# Antibody edits against a DUF4354 family protein

The target is a DUF4354 family protein from Enterobacteriaceae, possibly one domain of it.

Target sequence: MIIQAIPSSEETVVVEGKPMYEKTFKVVVYSKAKEPIELTGYVGCYKAFDEKGKEFDGRMVQADLLGTLKEGAKEGEISFVSDDESIYNAKFVKWSKDCPKLAKHPQ

Starting antibody Fv, numbered sequentially along each chain: VH: QVQLQESGPGLVKPSETLSLTCAVSGYTISKGQIFGWIRQPPGKGLEWIGSIDYSGSTLYNPSLKSRVTISVDTSKNQFSLKLSSVTAADTAVYYCAGQNLIDGKGLNWGQGTLVTVSS VL: QSVLTQPPSVSAAPGQKVTISCSGSSSIMDSVSISWYQQLPGTAPKKLIYDDNKRPSGIPDRFSGSKSGTSATLGITGLQTGDEADYYCGTPENQYVWVFGGGTKLEIK

Structure prediction before any mutation:
């Protein structure tokens, strides 16, 4: 599975009255594998990384980037949100099995 | 606080299209929010129909997918359900619901509207 | 065939305590947060618990949630006749797919 991500926007958003930093990527995910790959919240999640390996959890993933990935490509947007402005240094998007729980209240 | 209100016809003839609208208040439909439809036949449990985001990206229940269209109109702060080729089995209370992915506090539900499929 | 399994009914007397279970496979229950919804007769579901054990504003502390192993539990103490309702556990499979248990009818006798 190959993930290609291009930064598309950086914004401030409000979460429960607090300003936070949002970075959005346009993402293409594709597979040459014959066997389907499951991109569900039970299996993993998308994370963003800076060049030093600092990671950020995804908050909004467009539907075409989730579910069953057959041979071929899917594309959409992924947004990442953090109270740390260093999220704007994020450059890479990867699929990870080390995930926060779905529907978790952010800290 | 987010509030959701369903509207649409309460009676639909067999083979026709069920059409409902959900008005969203308290927030503007935007990134980080997922909205969707859930139905409950009389005396039965909850069945997720499908969900939509602000961009119009959708995911549907596989059992209904061939008959379902969910749409969003961000200028009106509304989203909608169309379920085609209805039968008596589609008689249910239909709820719209929303989730803010950023705060992670689960689903907010509309009040529900009964749709009866009958001649 | 439900991903989340609940008992069909439970009963207790006024003033008593009851628990309602919600079970799933370990792969699912380890990956998700559980919400609980109360549905009073003739009304829409109302959020009671989110993120396994947190209460929205306005929900009294006699409602509680926990999750351990393959099971989540809704606890209700000081039962009142107004608590007679259907109770559903729910969780996302992903951000778009919402999964519910079959529901538990609480009878106050």
């Amino acid at each position: 599975m190959i993930i290609q991500a291009i930064p598309s926007s950086e914004e401030t958003v409000v979460v429960e009255g607090k300003p936070m930093y949002e970075k959005t990527f346009k993402v293409v995910v594709y597979s040459k594998a014959k066997e389907p790959i499951e991109l569900t919240g039970y299996v993993g999640c998308y994370k963003a990384f800076d060049e030093k390996g600092k990671e950020f959890d995804g908050r909004m993933v467009q539907a075409d980037l989730l579910g069953t990935l057959k041979e071929g490509a899917k594309e959409g947007e992924i947004s990442f949100v953090s109270d740390d402005e260093s999220i704007y240094n994020a450059k890479f998007v990867k699929w990870s099995k080390d995930c926060p729980k779905l529907a978790k209240h952010p800290q | 606080q987010v509030q959701l209100q369903e509207s649409g016809p309460g009676l639909v003839k067999p083979s026709e299209t069920l059409s409902l609208t959900c008005a969203v208040s308290g927030y503007t439909i935007s990134k980080g929010q997922i909205f969707g439809w859930i139905r409950q036949p009389p005396g039965k449990g909850l069945e997720w129909i499908g969900s939509i985001d602000y961009s119009g990206s959708t995911l549907y229940n596989p059992s209904l997918k061939s008959r379902v269209t969910i749409s969003v109109d961000t200028s009106k702060n509304q989203f909608s359900l169309k379920l085609s080729s209805v039968t008596a089995a589609d008689t249910a209370v239909y709820y719209c619901a929303g989730q803010n992915l950023i705060d992670g506090k689960g689903l907010n539900w509309g009040q529900g509207t009964l749709v009866t499929v009958s001649s | 065939q439900s991903v989340l399994t609940q008992p069909p009914s439970v009963s207790a007397a006024p003033g008593q305590k009851v628990t309602i279970s919600c079970s799933g496979s370990s792969s699912i229950m380890d990956s998700v947060s559980i919400s609980w919804y109360q549905q009073l007769p003739g009304t829409a579901p109302k959020k009671l618990i989110y993120d396994d054990n947190k209460r929205p504003s306005g929900i009294p502390d006699r409602f509680s949630g926990s999750k351990s192993g393959t099971s989540a539990t809704l606890g209700i103490t000081g039962l009142q006749t107004g608590d007679e309702a259907d109770y559903y556990c729910g969780t996302p499979e992903n951000q778009y797919v919402w999964v519910f248990g079959g529901g538990t009818k609480l009878e106050i006798k």

All structures and binding effects here are predicted by computation, and none comes from an experiment.

## CDR-H3 and the light-chain loops

Step 1. What happens when the starting design, the first reference, takes heavy Asp103 to Gly with light Ile28 to Leu, Asp51 to Leu and Tyr96 to Phe?

Prediction: The set is disfavored by the calculation, and the variant cannot be placed reliably. In the reference, light Tyr96 in CDR-L3 hydrogen-bonds to the backbone of target Val61 and Ala63, and light Ile28 rests against target Tyr42. Both aspartates are marginal. Phe lacks the tyrosine hydroxyl, a plausible cost, though no edit is isolated.

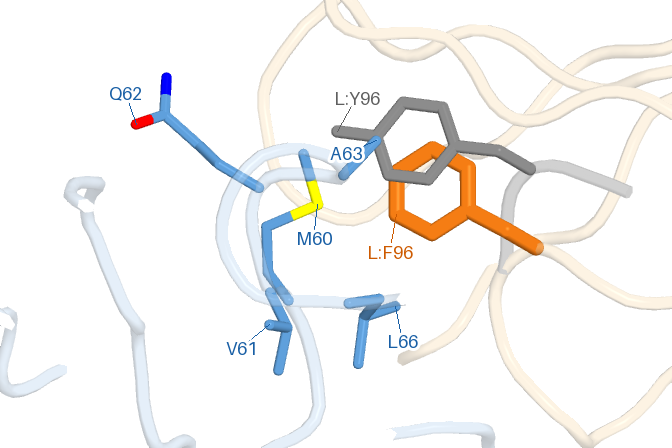
Light Tyr96 to Phe near target Val61, Gln62, Ala63 and Leu66, with the old side chain gray, the new one orange and target residues blue. These views use one predicted model apiece and draw its polar contacts as dashes; the text follows the consensus of the predictions, so the two can differ.

Step 2. How does heavy Gln99 to Tyr, Ile102 to Leu and Asp103 to Gln fare, combined with light Pro92 to Gly?

Prediction: Predicted binding is greatly improved, and this becomes the reference. Heavy Ile102 in CDR-H3 lay against target Val15. Leu also reaches target Met60 and Val81, and its backbone bonds to target Arg59, so its different branching may suit this hydrophobic strand surface. Heavy Gln103 removes a negative charge near target Glu16. Heavy Tyr99 only grazes the target, and light Gly92 gives up proline's contacts with target Leu102 and Ala103. The credit belongs to the set.

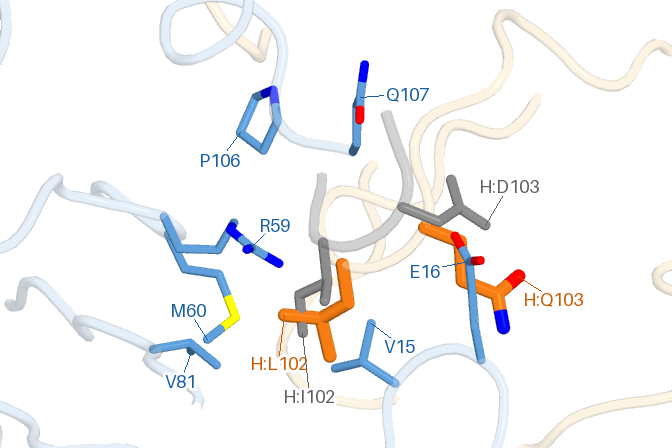
Heavy Ile102 to Leu and Asp103 to Gln near target Val15, Glu16, Met60 and Val81.

## CDR-H2 and the light-chain loops

Step 3. What follows from heavy Ser57 to Arg with light Ser31 to Ala?

Prediction: The calculation strongly disfavors the pair and finds no trustworthy binding arrangement. Heavy Ser57 in CDR-H2 had bonded to the backbone of target Ala63, in a helix, while light Ser31 in CDR-L1 only brushed the target. The heavy edit therefore has more to disturb.

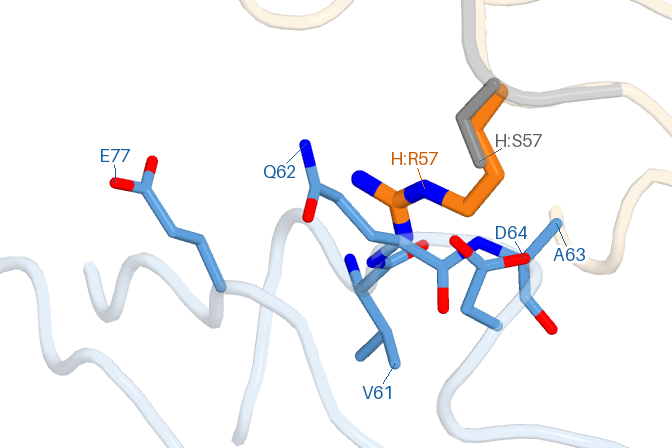
Heavy Ser57 to Arg near target Gln62, Ala63 and Asp64, with the variant laid onto the earlier design's pose.

Step 4. What about heavy Ser57 to His with light Glu93 to Gln, Gln95 to Leu and Tyr96 to His?

Prediction: Predicted binding is sharply reduced, with no dependable placement. Besides the heavy Ser57 bond, these edits put at risk the contact of light Glu93 with target Tyr42 and the bonds from light Gln95 and Tyr96 to the target's Val61 backbone. Leucine's side chain cannot hydrogen-bond, and histidine has less reach than tyrosine, but their shares are unknown.

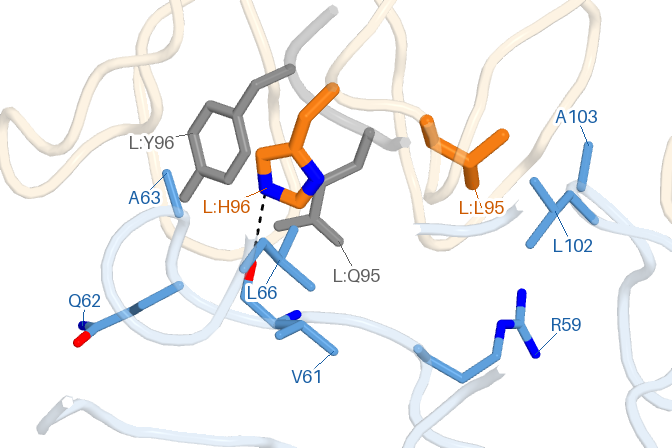
Light Tyr96 to His and Gln95 to Leu near target Val61, Gln62, Ala63 and Leu66.

Step 5. What does heavy Ser57 to Arg do alone?

Prediction: It is strongly disfavored by the calculation, and the complex is again uncertain. Exchanging the small residue bonded to target Ala63 for a long, charged one is enough to account for step 3. In these surroundings, arginine apparently finds no settled fit.

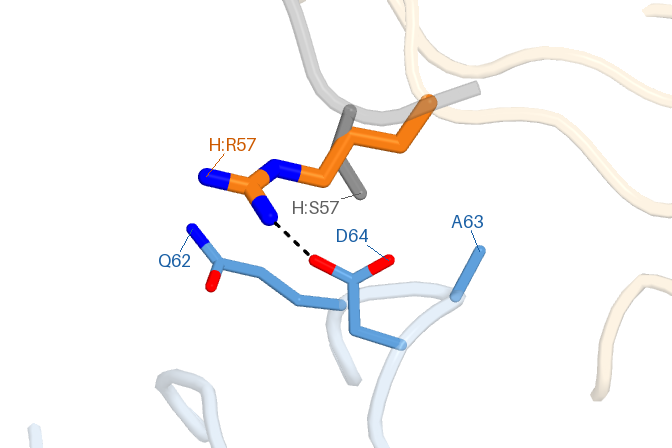
Heavy Ser57 to Arg near target Gln62, Ala63 and Asp64.

Step 6. What is the effect of light Ser33 to Val?

Prediction: The calculation favors it, and it joins the reference. In CDR-L1, serine only skimmed target Leu102 and His105. Valine settles against target Lys101, in a helix, probably using the lysine's hydrocarbon stem. Elsewhere, heavy Tyr99 gains contact with target Pro106, light Glu93 meets target Thr40, and light Gln95 bonds to the backbone of target Arg59. Part of the benefit may thus be indirect.

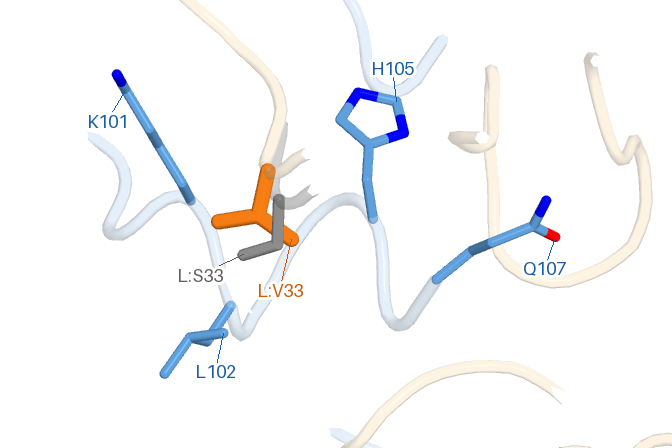
Light Ser33 to Val near target Lys101, Leu102, His105 and Gln107.

## The loops facing target Val61 and the C-terminal end

Step 7. How does the calculation treat heavy Gly32 to Tyr, Tyr99 to Leu and Gln103 to Leu, plus light Gln95 to Glu?

Prediction: Predicted binding is reduced. Heavy Tyr32 in CDR-H1 reaches target Val13, Glu22 and Met60, where glycine hardly touched, and heavy Leu103 keeps the contact with target Glu16. However, heavy Leu99 loses the tyrosine's hold on target Pro106 and Gln107, and light Glu95 loses the bonds to the target's Arg59 and Val61 backbone. Unlike glutamine, charged glutamate cannot donate a hydrogen bond. These losses seem to outweigh the additions.

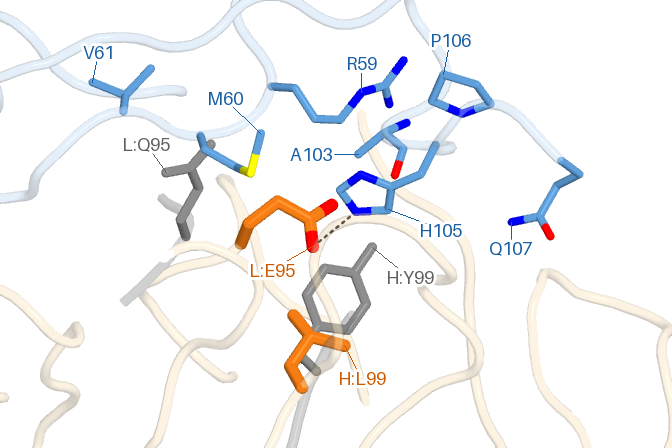
Light Gln95 to Glu and heavy Tyr99 to Leu near target Arg59, Val61, Pro106 and Gln107.

Step 8. And heavy Tyr99 to Leu with light Gln95 to Phe?

Prediction: A large reduction in predicted binding follows, and no pose is convincing. The pair removes both the ring lying against target Pro106 and the amide suited to the target backbone around Val61. Either loss could matter, and phenylalanine's bulk may add to the cost.

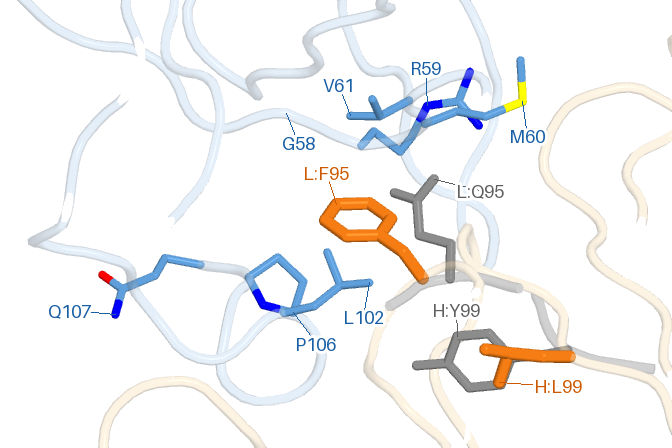
Light Gln95 to Phe and heavy Tyr99 to Leu near target Arg59, Val61, Pro106 and Gln107.

Step 9. What does light Ser31 to Ala do by itself?

Prediction: Predicted binding is essentially unchanged, so the reference keeps serine. Alanine turns glancing contacts into a steadier one with target Tyr42, and its backbone bonds to target Lys104. The hydroxyl appears dispensable, yet the new contacts bring no clear advantage.

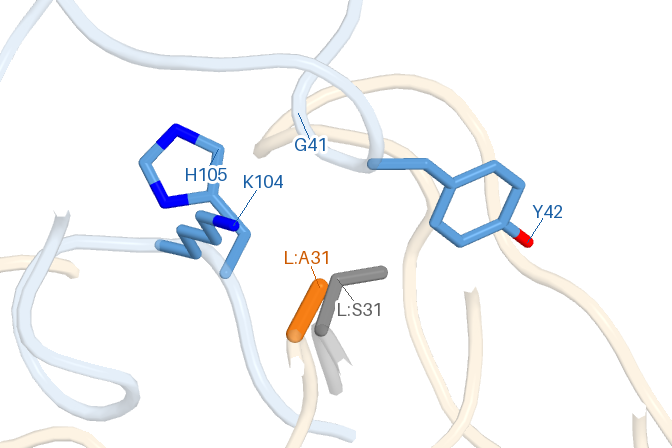
Light Ser31 to Ala near target Gly41, Tyr42, Lys104 and His105.

## CDR-H2 beside target Gln62 and Asp64

Step 10. How does heavy Ser57 to Arg fare in the reference that carries light Val33?

Prediction: The calculation strongly disfavors it and cannot settle on a pose. Heavy Ser57 still bonds to the backbone of target Ala63 in this reference, and the light-chain edit has not made arginine an acceptable replacement.

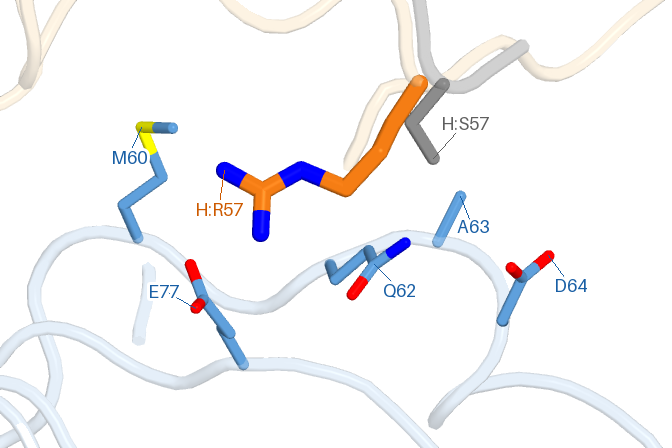
Heavy Ser57 to Arg near target Gln62, Ala63, Asp64 and Glu77.

Step 11. What if heavy Ser57 to Arg comes with heavy Thr58 to Ala?

Prediction: Predicted binding is improved, and both edits enter the reference. In place of serine's bond to target Ala63, arginine forms a salt bridge with target Asp64, lies along and bonds to target Gln62, and reaches the backbone of target Glu75. Its long, positive side chain suits this polar, acidic patch.

Heavy Ala58 is the only difference from step 10, yet like threonine it scarcely meets target Ala63. Its contacts do not explain the reversal, though a smaller neighbor may let the loop position the arginine. The alanine edit is not tested alone.

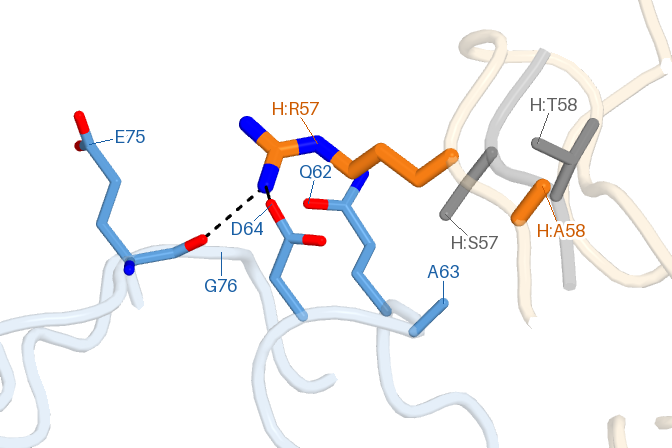
Heavy Ser57 to Arg and Thr58 to Ala near target Gln62, Ala63, Asp64 and Glu75.

## Heavy and light loops across the interface

Step 12. What comes of heavy Lys31 to Val, Lys105 to Pro and Gly106 to Ala, with light Ile28 to Trp?

Prediction: The set is heavily disfavored by the calculation, leaving the binding mode unresolved. In the reference, heavy Lys31 forms a salt bridge with target Glu22 and bonds to target Thr24 and Ser79, while heavy Lys105 pairs with target Glu16. Valine and proline cannot supply those charges. Tryptophan might also crowd target Tyr42, and the effect of replacing the peripheral glycine is unknown.

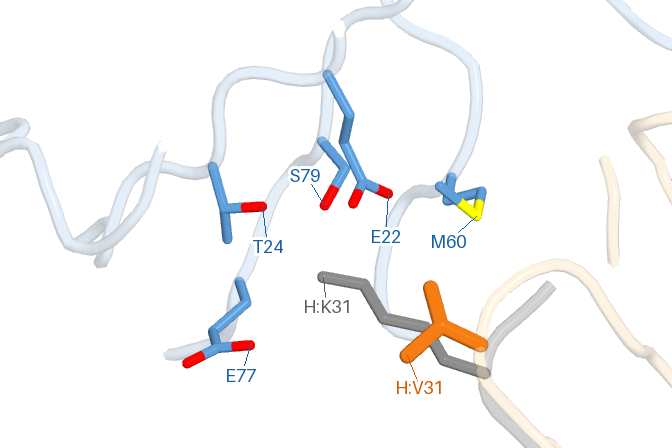
Heavy Lys31 to Val near target Glu22, Thr24, Met60 and Ser79, with the variant laid onto the earlier design's pose.

Step 13. How about heavy Gly32 to Met with light Asn94 to Ile?

Prediction: Predicted binding is greatly reduced. Methionine reaches target Glu22 and Met60, which glycine could not, while light residue 94 trades target Leu66 for target Leu102. The pose shifts, and heavy Arg57 loses its contacts with target Gln62 and Glu75. The new hydrophobic contacts may come at the price of displacing established ones.

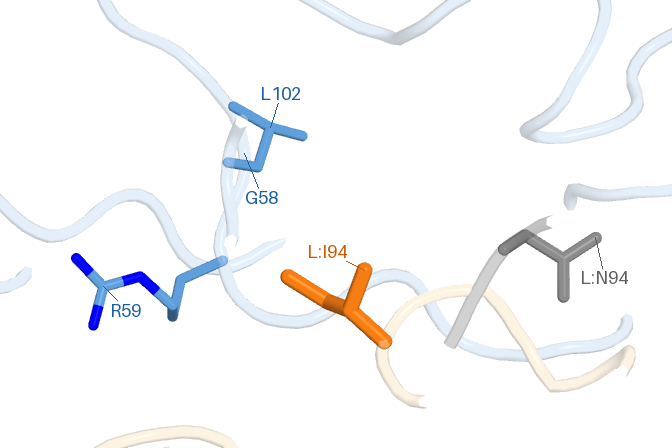
Light Asn94 to Ile near target Gly58, Arg59 and Leu102, with the old binder laid onto the new pose.

Step 14. What do light Asp30 to Glu, Val33 to Tyr, Gly90 to Tyr and Val99 to Tyr do together?

Prediction: The calculation disfavors them by a wide margin. Light Tyr33 meets target Ala103 and Gln107 instead of valine's partners, target Lys101 and Pro106. The other edited positions, already marginal, make no lasting contact. Light Val32 also leaves target Tyr42, and heavy Leu102 loses its bond to target Arg59, suggesting that the added bulk disturbs neighboring loops.

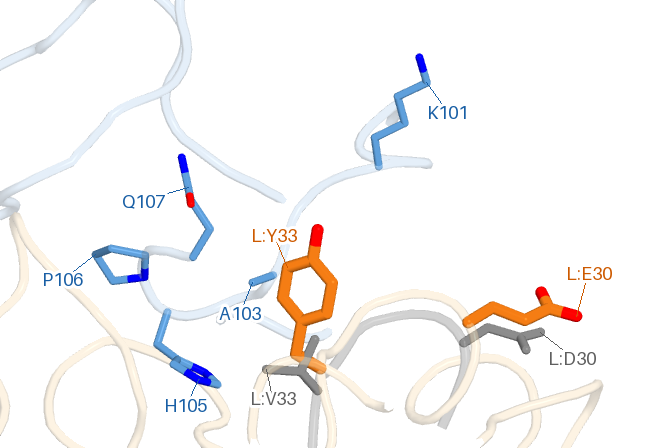
Light Val33 to Tyr and Asp30 to Glu near target Lys101, Ala103, Pro106 and Gln107.

Step 15. What results from heavy Phe35 to Leu with light Ser31 to Ala?

Prediction: There is no appreciable change in predicted binding, and neither edit is kept. Heavy position 35 has no persistent target contact with either residue. Light Ala31 exchanges serine's contact with target Lys104 for one with target Tyr42 and a backbone bond to target His105, apparently an even trade.

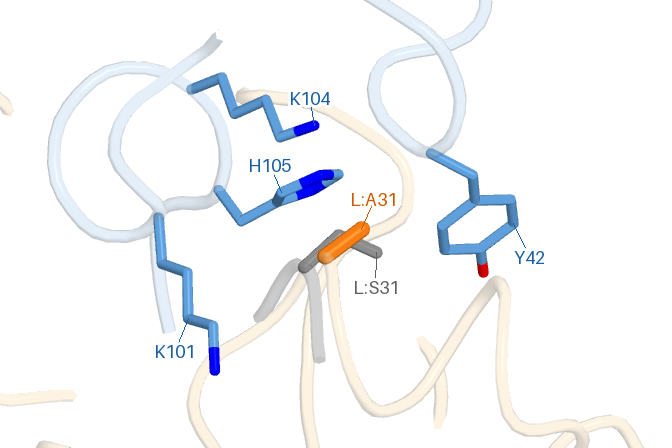
Light Ser31 to Ala near target Tyr42, Lys101, Lys104 and His105.

Step 16. How does heavy Ser55 to Asn fare with light Gly90 to Tyr?

Prediction: The pair is disfavored by the calculation. Asparagine, though polar, does not keep serine's hydrogen bond to target Gln62, and light Tyr90 only grazes target Pro106. Heavy Arg57 and Tyr99 also lose their bonds to the backbone of target Glu75 and Pro106, respectively. Either larger side chain could be responsible.

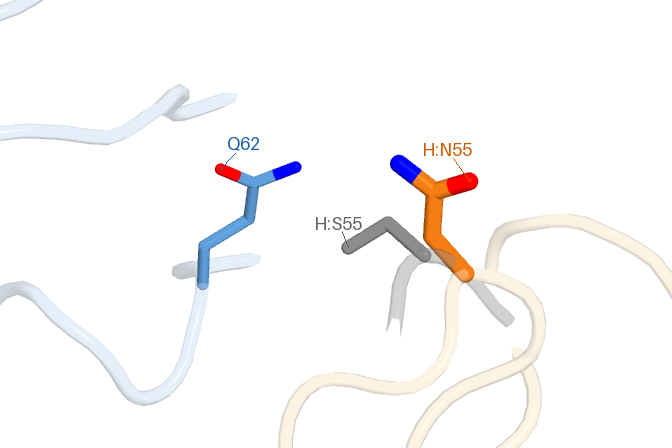
Heavy Ser55 to Asn near target Gln62.

Step 17. What does heavy Gly106 to Ile do?

Prediction: Predicted binding is reduced. Glycine had only a faint contact with target Gln107, and isoleucine makes no steady one. The losses fall elsewhere in CDR-H3: heavy Tyr99 and Leu102 lose their hydrogen bonds to target Pro106 and Arg59, and heavy Lys105 loses its salt bridge with target Glu16. Glycine probably permits a loop shape that a branched residue resists.

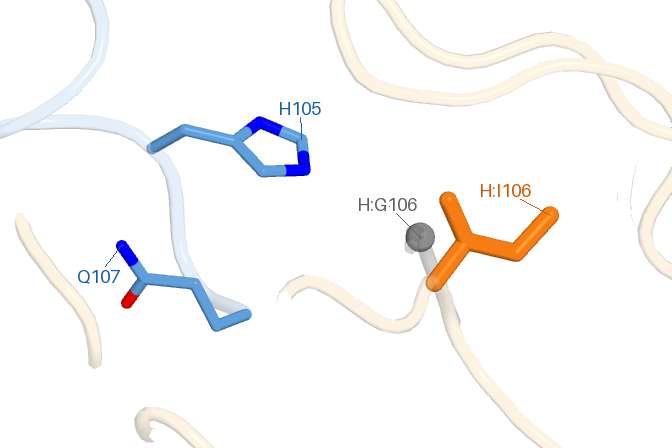
Heavy Gly106 to Ile near target His105 and Gln107.

## The whole interface

The best design is the reference from step 11, with predicted binding greatly improved over the start and a confidently modelled interface. It carries heavy Arg57, Ala58, Tyr99, Leu102 and Gln103, and light Val33 and Gly92.

Final sequence: VH: QVQLQESGPGLVKPSETLSLTCAVSGYTISKGQIFGWIRQPPGKGLEWIGSIDYSGRALYNPSLKSRVTISVDTSKNQFSLKLSSVTAADTAVYYCAGYNLLQGKGLNWGQGTLVTVSS VL: QSVLTQPPSVSAAPGQKVTISCSGSSSIMDSVVISWYQQLPGTAPKKLIYDDNKRPSGIPDRFSGSKSGTSATLGITGLQTGDEADYYCGTGENQYVWVFGGGTKLEIK

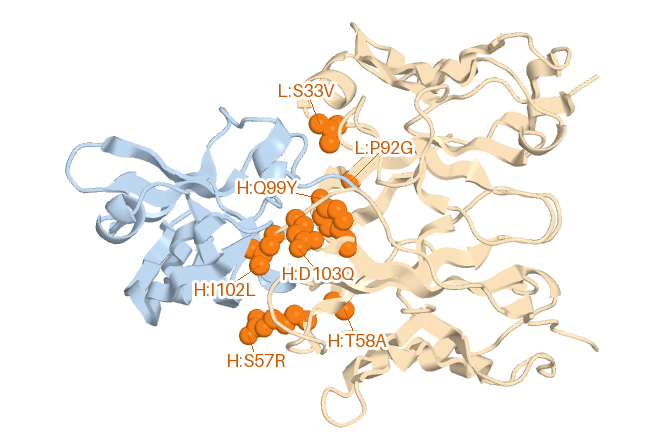
The final complex, with the target pale blue, the binder pale orange and side chains that differ from the start as orange spheres.

The predictions favor hydrophobic side chains at heavy 101 and 102 against target Met60, with heavy Leu102 extending to target Val15 and Val81. They also favor compact Val at light 33 against target Lys101 and Pro106, and a ring at heavy 99 against target Pro106 and Gln107. Light Ile28 and Val32 cover target Tyr42.

Around these, the favored design offers positive charges to the target's acids: heavy Lys31 to target Glu22, heavy Lys105 to target Glu16, and heavy Arg57 to target Asp64, the last favored only alongside heavy Ala58. Hydrogen-bonding side chains at light Gln95, light Tyr96 and heavy Ser55 engage target Val61 to Ala63. Many of these preferences are inferred from contacts and grouped edits, while light 31 demonstrably tolerates Ser or Ala in the calculation.

The predictions argue against Ile in place of heavy Gly106, and against combinations that remove those charges and hydrogen-bonding groups or add bulk at heavy 32, light 33 or light 90. A new contact is a poor guide unless the existing ones survive it.